Client: The target is the chromosomal replication initiator DnaA C-terminal domain-containing protein.

Target sequence: MKIEHIKDLIEEKTKLKLQTDSRLQHLVYTRAVLFTLCKKYTTSTLYEIGKLVGRDHASVLHGIKLYNQVIQRYDDRYKDLYNEIEFKIRVHLKLSLKHKDIKYYKHKYGKILVEHRQLLRKYRNLQKKTND

Starting nanobody: QVKLEESGGGLVQAGGSLRLSCAASERISSGSAMAWFRQAPGAEREFVAVILWRSGFTYYADSVKGRFTISRDNAKVTVYLQMNNLKREDTAVYFCAVAEKAYGALDEDEYDYWGQGTQVTVSS

Structure prediction before any mutation:
């Protein structure tokens, strides 16, 4: 997933242009969402991420900290934006994967899930026997 | 431990409509997603539709887009699937599922709680 695609998803949803000199809070907060998602889902550097919106890498790092320490905890509007865009990113990544890659991934998780389900089954059976 | 109860399945003629309901036994977090999956005989369970609980954002599998509508009632903690213009290939057991974190989950492995399923059969 390229960082330009993440920017496009956010701009389509918000109807905002994120490459601007404006420091209005809604733009600062929306750019923080962009930076945080780009960092989580791409291998792009903070420098490359900042270039999307005309900011340096220090501004990107600050925006990521602002999102994780403040925005995510206290502003549901931007948490909802983050979650919707994250959903779209994950959909795109799964649809872009080759069938071989999906098959390998499902096989690996399948082994872990079988072990987990067996443990949960044992736990549920013990709870049923001990609860009256 | 959310319990999910599906209802509304049945037999319907091709071109017809059916509405599925799924009620959760308790409130779900605002960061949750609720989805419908389906499993035809001899097939793997496949994604149908999802709604992000807080925002109301919806996403559909290509095979049902334009024909199916997912919606929610926050007060009843209930999700609905309106199925219009049904086709024979829509015949399946339909499962309701909840993910406690709204992941971008098209895979069943991302969902934490599942209903027992309700049968939908579309006849010619």
């Amino acid at each position: 997933m390229k960082i330009e695609h993440i920017k496009d998803l956010i701009e389509e949803k918000t109807k905002l242009k994120l490459q601007t000199d404006s420091r209005l809070q809604h733009l600062v907060y929306t750019r923080a969402v962009l930076f945080t998602l780009c960092k989580k889902y791409t291998t792009s550097t903070l420098y490359e991420i900042g270039k999307l919106v005309g900011r340096d890498h220090a501004s990107v790092l600050h925006g990521i900290k602002l999102y994780n320490q403040v925005i995510q905890r206290y502003d549901d509007r931007y948490k909802d934006l983050y979650n919707e865009i994250e959903f779209k990113i994950r959909v795109h990544l799964k649809l872009s994967l080759k069938h071989k890659d999906i098959k390998y991934y499902k096989h690996k998780y399948g082994k872990i899930l079988v072990e987990h389900r067996q443990l949960l089954r044992k736990y549920r059976n013990l709870q049923k026997k001990t609860n009256d | 431990q959310v319990k999910l109860e599906e209802s509304g399945g049945g037999l319907v003629q091709a071109g017809g409509s059916l509405r599925l309901s799924c009620a959760a036994s308790e409130r779900i977090s605002s960061g949750s997603a609720m989805a419908w999956f389906r499993q035809a005989p001899g097939a793997e369970r496949e994604f149908v539709a999802v709604i992000l609980w807080r925002s109301g954002f919806t996403y559909y599998a290509d095979s049902v887009k334009g024909r199916f509508t997912i919606s929610r009632d926050n007060a009843k903690v209930t999700v609905y699937l309106q199925m219009n213009n049904l086709k024979r290939e829509d015949t399946a057991v339909y499962f309701c599922a909840v993910a406690e974190k709204a992941y971008g989950a098209l895979d069943e492995d991302e969902y934490d709680y599942w209903g027992q399923g309700t049968q939908v059969t579309v006849s010619s």

Consultant: Every structure and binding outcome discussed here is a computed prediction, and none is an experimental measurement.

Client: Numbering sequentially along each chain, what does the nanobody swap D109T do?

Consultant: The prediction is essentially unchanged, so the starting design remains the incumbent, the best so far. This CDR3 position has no steady target contact as aspartate or threonine. The binder's D107 stops packing against target K94, at no evident cost.

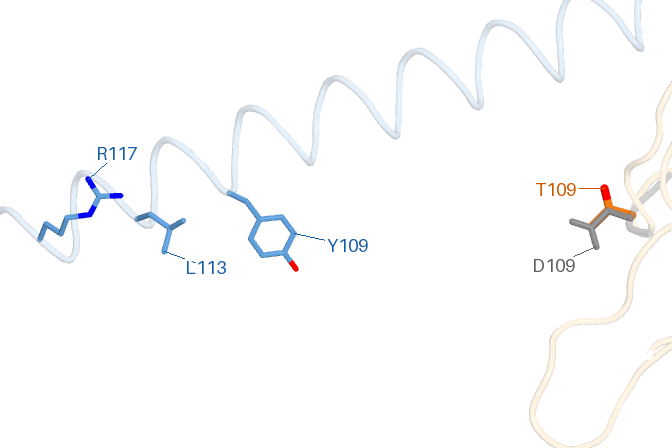
D109T with target Y109, L113 and R117, showing the old side chain in gray, the new in orange and target residues in blue. Each close-up shows one of several predicted models, with close polar atoms joined by dashes; the discussion ignores those that don't recur across predictions.

Client: What about L52H, in CDR2?

Consultant: That is a predicted loss. The leucine only grazes target N83, E84 and F87. Histidine packs against F87, but the pose shifts: the binder's R54 loses its salt bridge to target D76, and its F57 leaves target E84. New contacts from binder S55 to target E84 and binder Y59 to target L95 apparently fail to compensate.

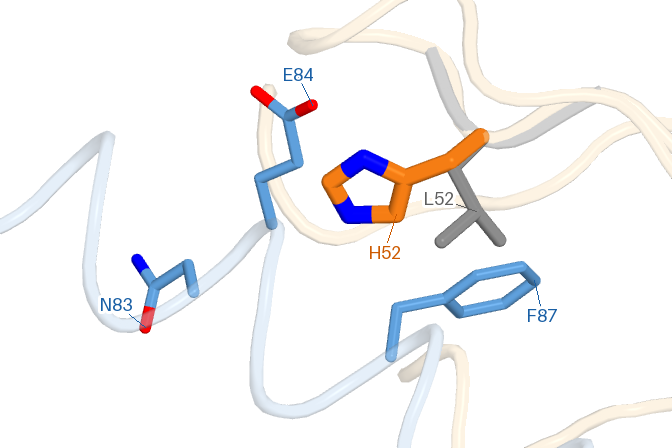
L52H with target N83, E84 and F87, the old binder overlaid on the new pose.

Client: And G31N, in CDR1?

Consultant: It makes no appreciable difference to the prediction. Glycine has no steady contact, while asparagine reaches target K79. An extra contact evidently need not improve a design, and the incumbent stays.

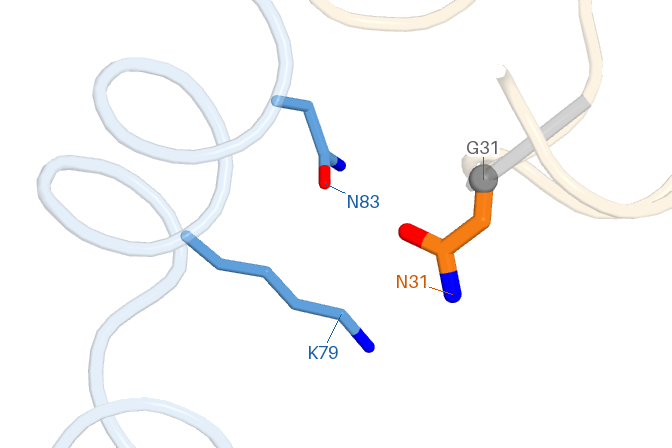
G31N with target K79 and N83, the old binder superimposed on the new pose.

Client: How does the mutant R54K/F57L/Y59R/D109Q fare?

Consultant: It suffers a large predicted loss, with no reliable placement on the target. In the incumbent's CDR2, R54 forms salt bridges with target D76 and D80, F57 lies against target E84, F87 and K88, and Y59 covers target F87 and V91. Removing two aromatic rings and putting a charge beside that hydrophobic patch could be costly, but the four swaps cannot be judged separately.

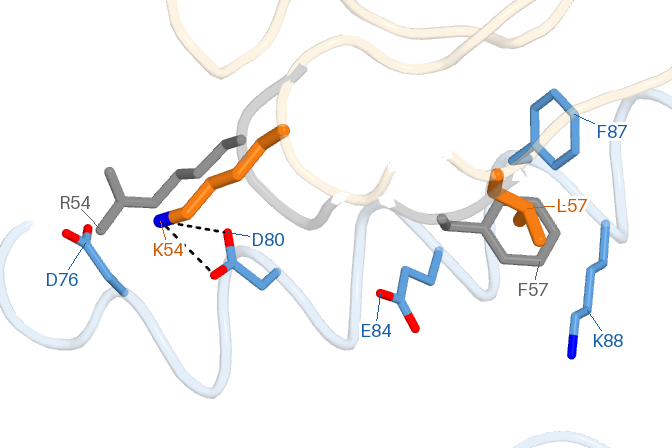
R54K and F57L with target D76, D80, E84, F87 and K88.

Client: What happens with F57M alone?

Consultant: A predicted loss. Methionine keeps the contacts with target E84 and F87 but gives up K88. The pose moves, and the binder's D107 no longer packs against target K94. A flexible chain probably fills this site less well than a flat ring.

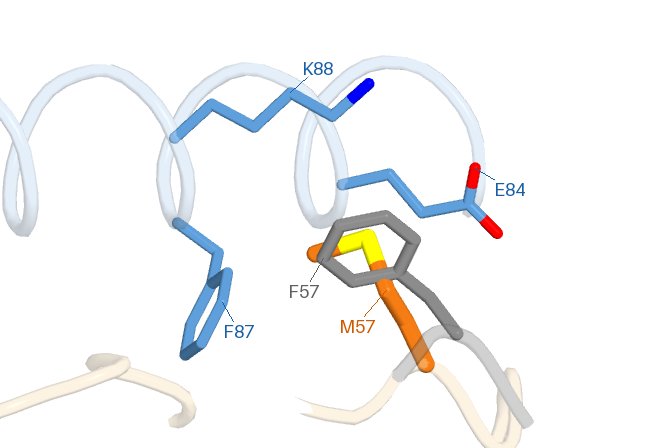
F57M with target E84, F87 and K88.

Client: What of V50W/L52Y/Y59K/D107Y?

Consultant: The predicted loss is large, and the binding geometry becomes uncertain. The binder's V50 and Y59 both rest on target F87, with L52 close by, while D107 pairs with target K94. This mutant adds bulk and charge around F87 and removes the acid from that pair. Any of these could contribute.

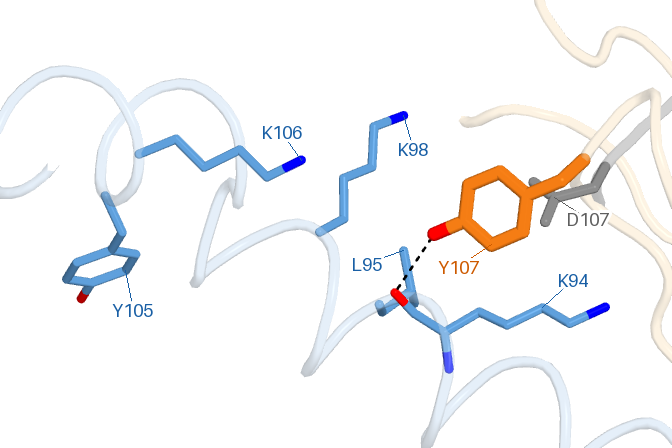
D107Y with target K94, L95, K98, Y105 and K106.

Client: And L52Y/R54W/Y103F/G104D?

Consultant: This mutant also brings a large predicted loss and has no dependable pose. Tryptophan cannot reproduce R54's salt bridges to target D76 and D80. In CDR3, Y103, which lies against target R90, loses its hydroxyl, and an acid replaces G104 near target F87 and R90. The blame cannot be assigned to one swap.

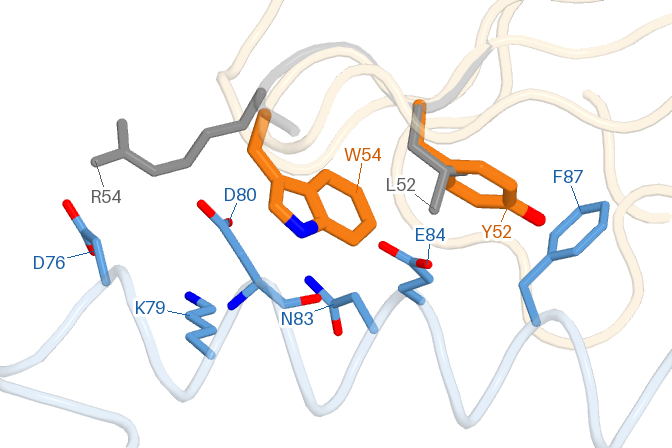
R54W and L52Y with target D76, D80, N83 and F87, the mutant overlaid on the earlier pose.

Client: Does Y103M change anything?

Consultant: The prediction stays about level, so the incumbent holds. Tyrosine packs against target R90. In a shifted pose, methionine lies against target N83 and E86 and makes a backbone hydrogen bond to R90. The ring seems dispensable here.

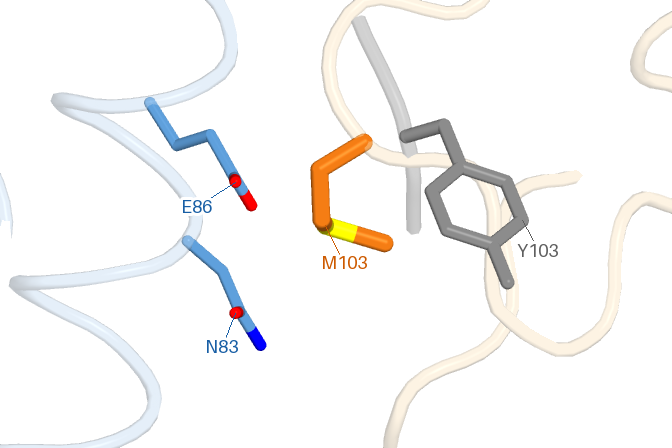
Y103M with target N83 and E86, the old binder overlaid on the new pose.

Client: How about F57I?

Consultant: This single swap causes a large predicted loss. Phenylalanine spans target E84, F87 and K88, whereas with isoleucine the nanobody cannot be placed with confidence. Isoleucine and methionine are both hydrophobic, so the site appears to need the ring's shape too. Branching close to the backbone may make isoleucine the poorer fit.

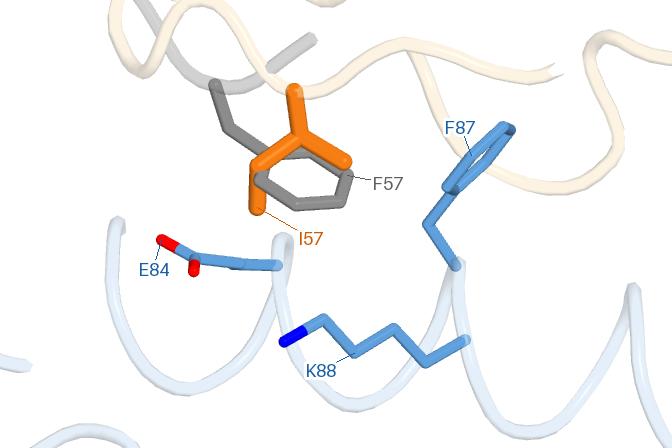
F57I with target E84, F87 and K88.

Client: What does L52F give?

Consultant: A large predicted gain, making this mutant the incumbent. Where leucine only brushes the surface, phenylalanine packs against target N83 and F87. Histidine also reaches F87 yet fares worse than leucine, so the benefit probably comes from a larger, nonpolar ring that fills the space while preserving neighboring contacts.

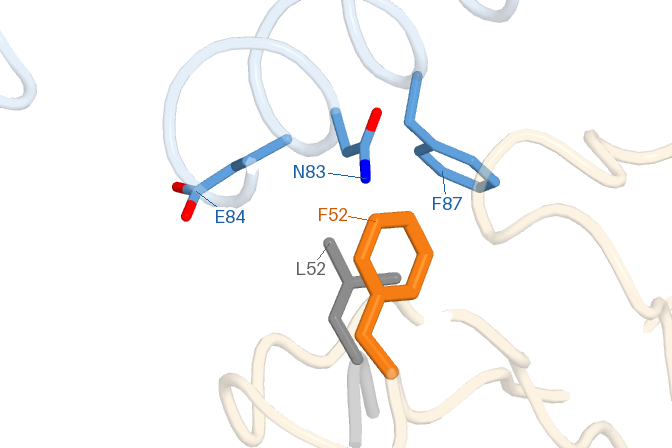
L52F with target N83, E84 and F87.

Client: With F52 in place, what does E100D do?

Consultant: It is neutral in the prediction and is not kept. This CDR3 glutamate has no steady contact, and the shorter aspartate only skims target K128 in a shifted pose.

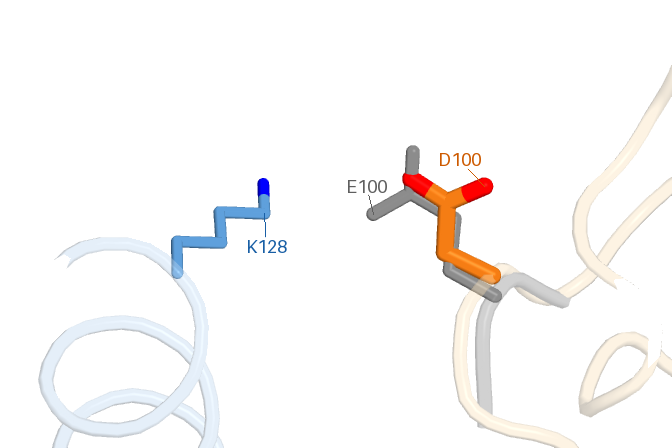
E100D with target K128, the old binder superimposed on the new pose.

Client: And A105G, also in CDR3?

Consultant: That yields a predicted gain and joins F52 in the incumbent. Both alanine and glycine make only glancing contact with target F87, but the binder's Y103 moves from target R90 to N83. Glycine may let the loop settle differently, though the contacts do not clearly explain the gain.

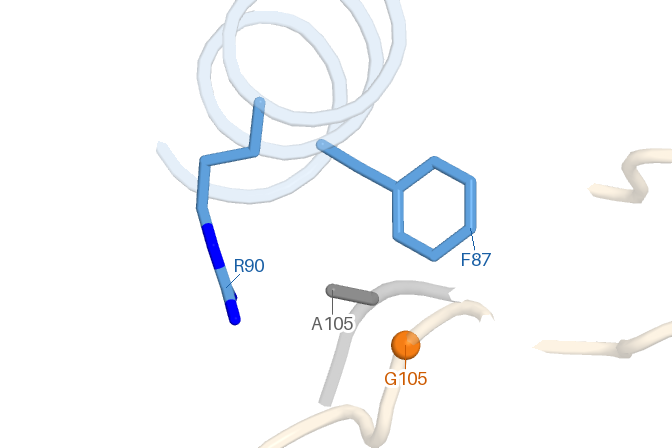
A105G with target F87 and R90.

Client: What comes of V50I/S55T/F57I/Y59F?

Consultant: A large predicted loss, with no trustworthy pose. The swaps look mild, but the binder's V50, F57 and Y59 all meet target F87, and S55 meets target D80. F57I is damaging by itself in the starting design and may be enough here, which leaves the other swaps unresolved.

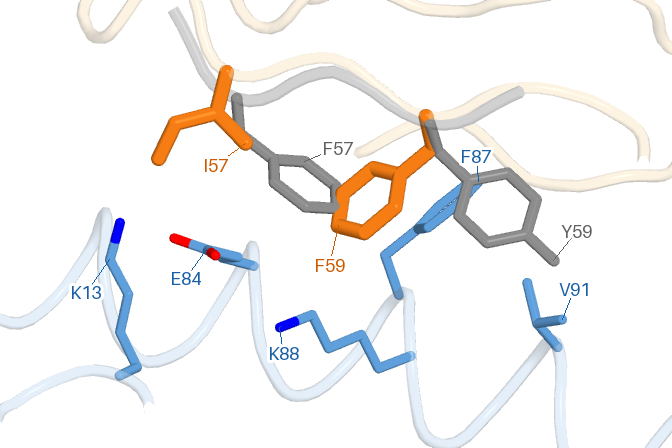
Y59F and F57I with target E84, F87, K88 and V91.

Client: How does F52N/R54H/S55N/G105I compare?

Consultant: No convincing complex emerges, and the predicted loss is large. The mutant removes the ring against target N83 and F87, replaces the arginine bridging target D76 and D80, enlarges the serine beside D80, and adds bulk near F87. Their separate effects are unknown.

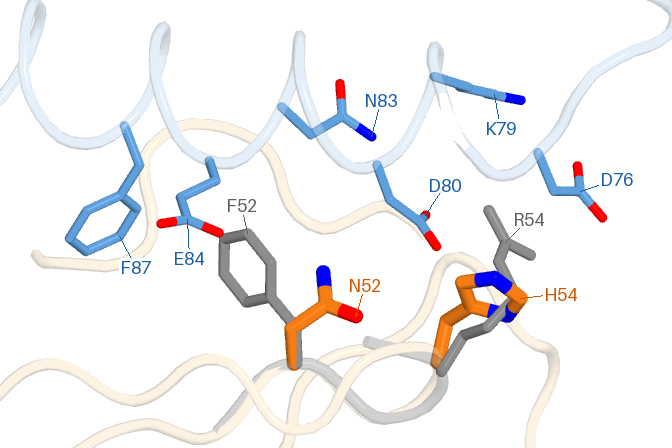
R54H and F52N with target D76, D80, N83 and F87, the mutant overlaid on the earlier pose.

Client: What about W53R/E100D/A102P/Y111V?

Consultant: Together they produce a predicted gain, and all four enter the incumbent. None of the original residues has a steady target contact, and among the replacements only P102 makes one, against target N83. The pose shifts, the binder's Y103 returns from target N83 to R90, and its L106 gains contacts with target F87 and R90. Proline may brace CDR3 in a useful shape, but no swap can take sole credit.

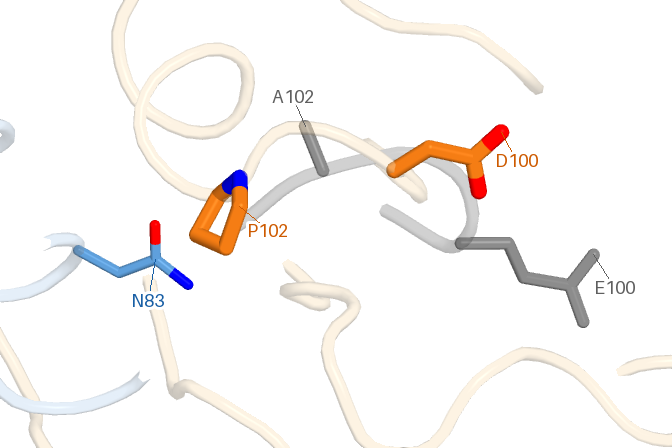
A102P and E100D with target N83.

Client: And R54E/S55N/P102T/Y103Q?

Consultant: That mutant shows a large predicted loss, and its position on the target is unresolved. Glutamate puts a negative charge where R54 pairs with target D76 and D80, so repulsion is plausible. However, S55 beside target D80, P102 against N83, and Y103 against E86 and R90 all change too.

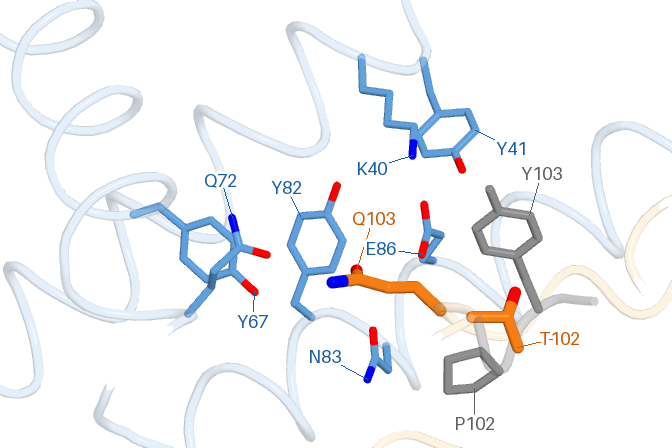
Y103Q and P102T with target Y82, N83 and E86, the mutant overlaid on the earlier pose.

Client: What does the reversion G105A do?

Consultant: The prediction hardly moves, and the incumbent keeps its glycine. Either residue only brushes target F87. Glycine's earlier advantage therefore seems to depend on its surroundings, which now include P102.

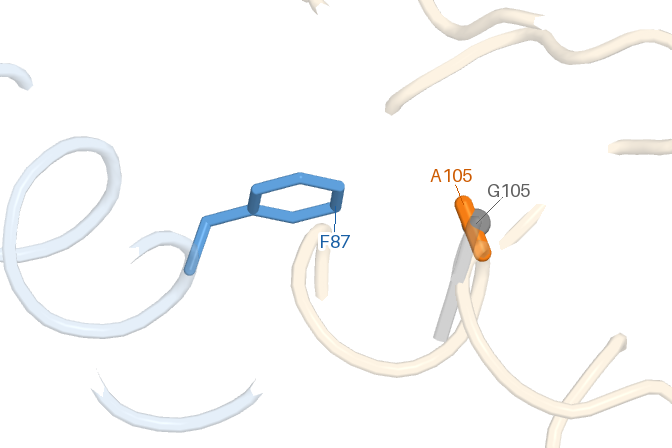
G105A with target F87, the old binder overlaid on the new pose.

Client: And P102G?

Consultant: It leads to a large predicted loss. Proline packs against target N83, which glycine scarcely reaches. The binder's Y103 leaves target E86, and L106 loses its backbone hydrogen bond to target K94. Binder F47 gains contact with target F87 and Y103 gains a backbone hydrogen bond to target R90, apparently without making up the difference. Proline's packing, its rigidity or both probably support this CDR3 arrangement.

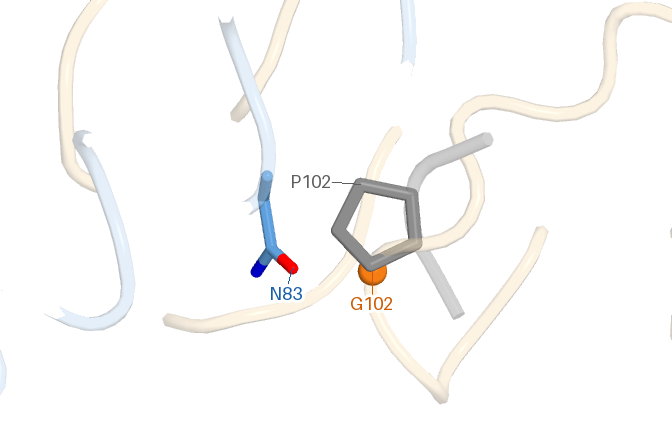
P102G with target N83, the old binder superimposed on the new pose.

Client: Which design is best overall?

Consultant: The one carrying L52F/W53R/E100D/A102P/A105G/Y111V. It is a large predicted gain over the start, with a confidently modelled interface.

Its sequence: QVKLEESGGGLVQAGGSLRLSCAASERISSGSAMAWFRQAPGAEREFVAVIFRRSGFTYYADSVKGRFTISRDNAKVTVYLQMNNLKREDTAVYFCAVADKPYGGLDEDEVDYWGQGTQVTVSS

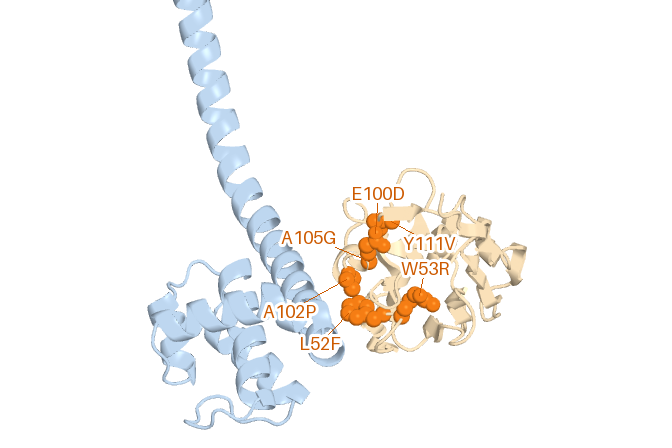
The final complex, with the target pale blue, the binder pale orange and side chains that differ from the start as orange spheres.

Client: So what does this target want from a binder?

Consultant: The predictions favor close hydrophobic packing around F87 on the target's helical surface, supplied by the binder's V50, F52, F57, Y59 and L106. The clearest preferences are for phenylalanine at 52, against target N83, E84 and F87, and at 57, against target E84, F87 and K88. Binder Y59 and L106 also cover target V91, and L106 makes a backbone hydrogen bond to target K94.

The target's acidic D76 and D80 appear to suit a positive partner, binder R54, with the small S55 alongside, although neither is swapped alone. In CDR3, the predictions favor proline at 102 against target N83. Position 103, near target E86 and R90, accepts tyrosine or, in the starting design, methionine, and 105 accommodates glycine or alanine.

They disfavor histidine at binder position 52, methionine or isoleucine at 57, and glycine at 102. Changing several contact residues at once consistently brings large predicted losses, while single swaps at the outlying positions 31, 100 and 109 make little difference.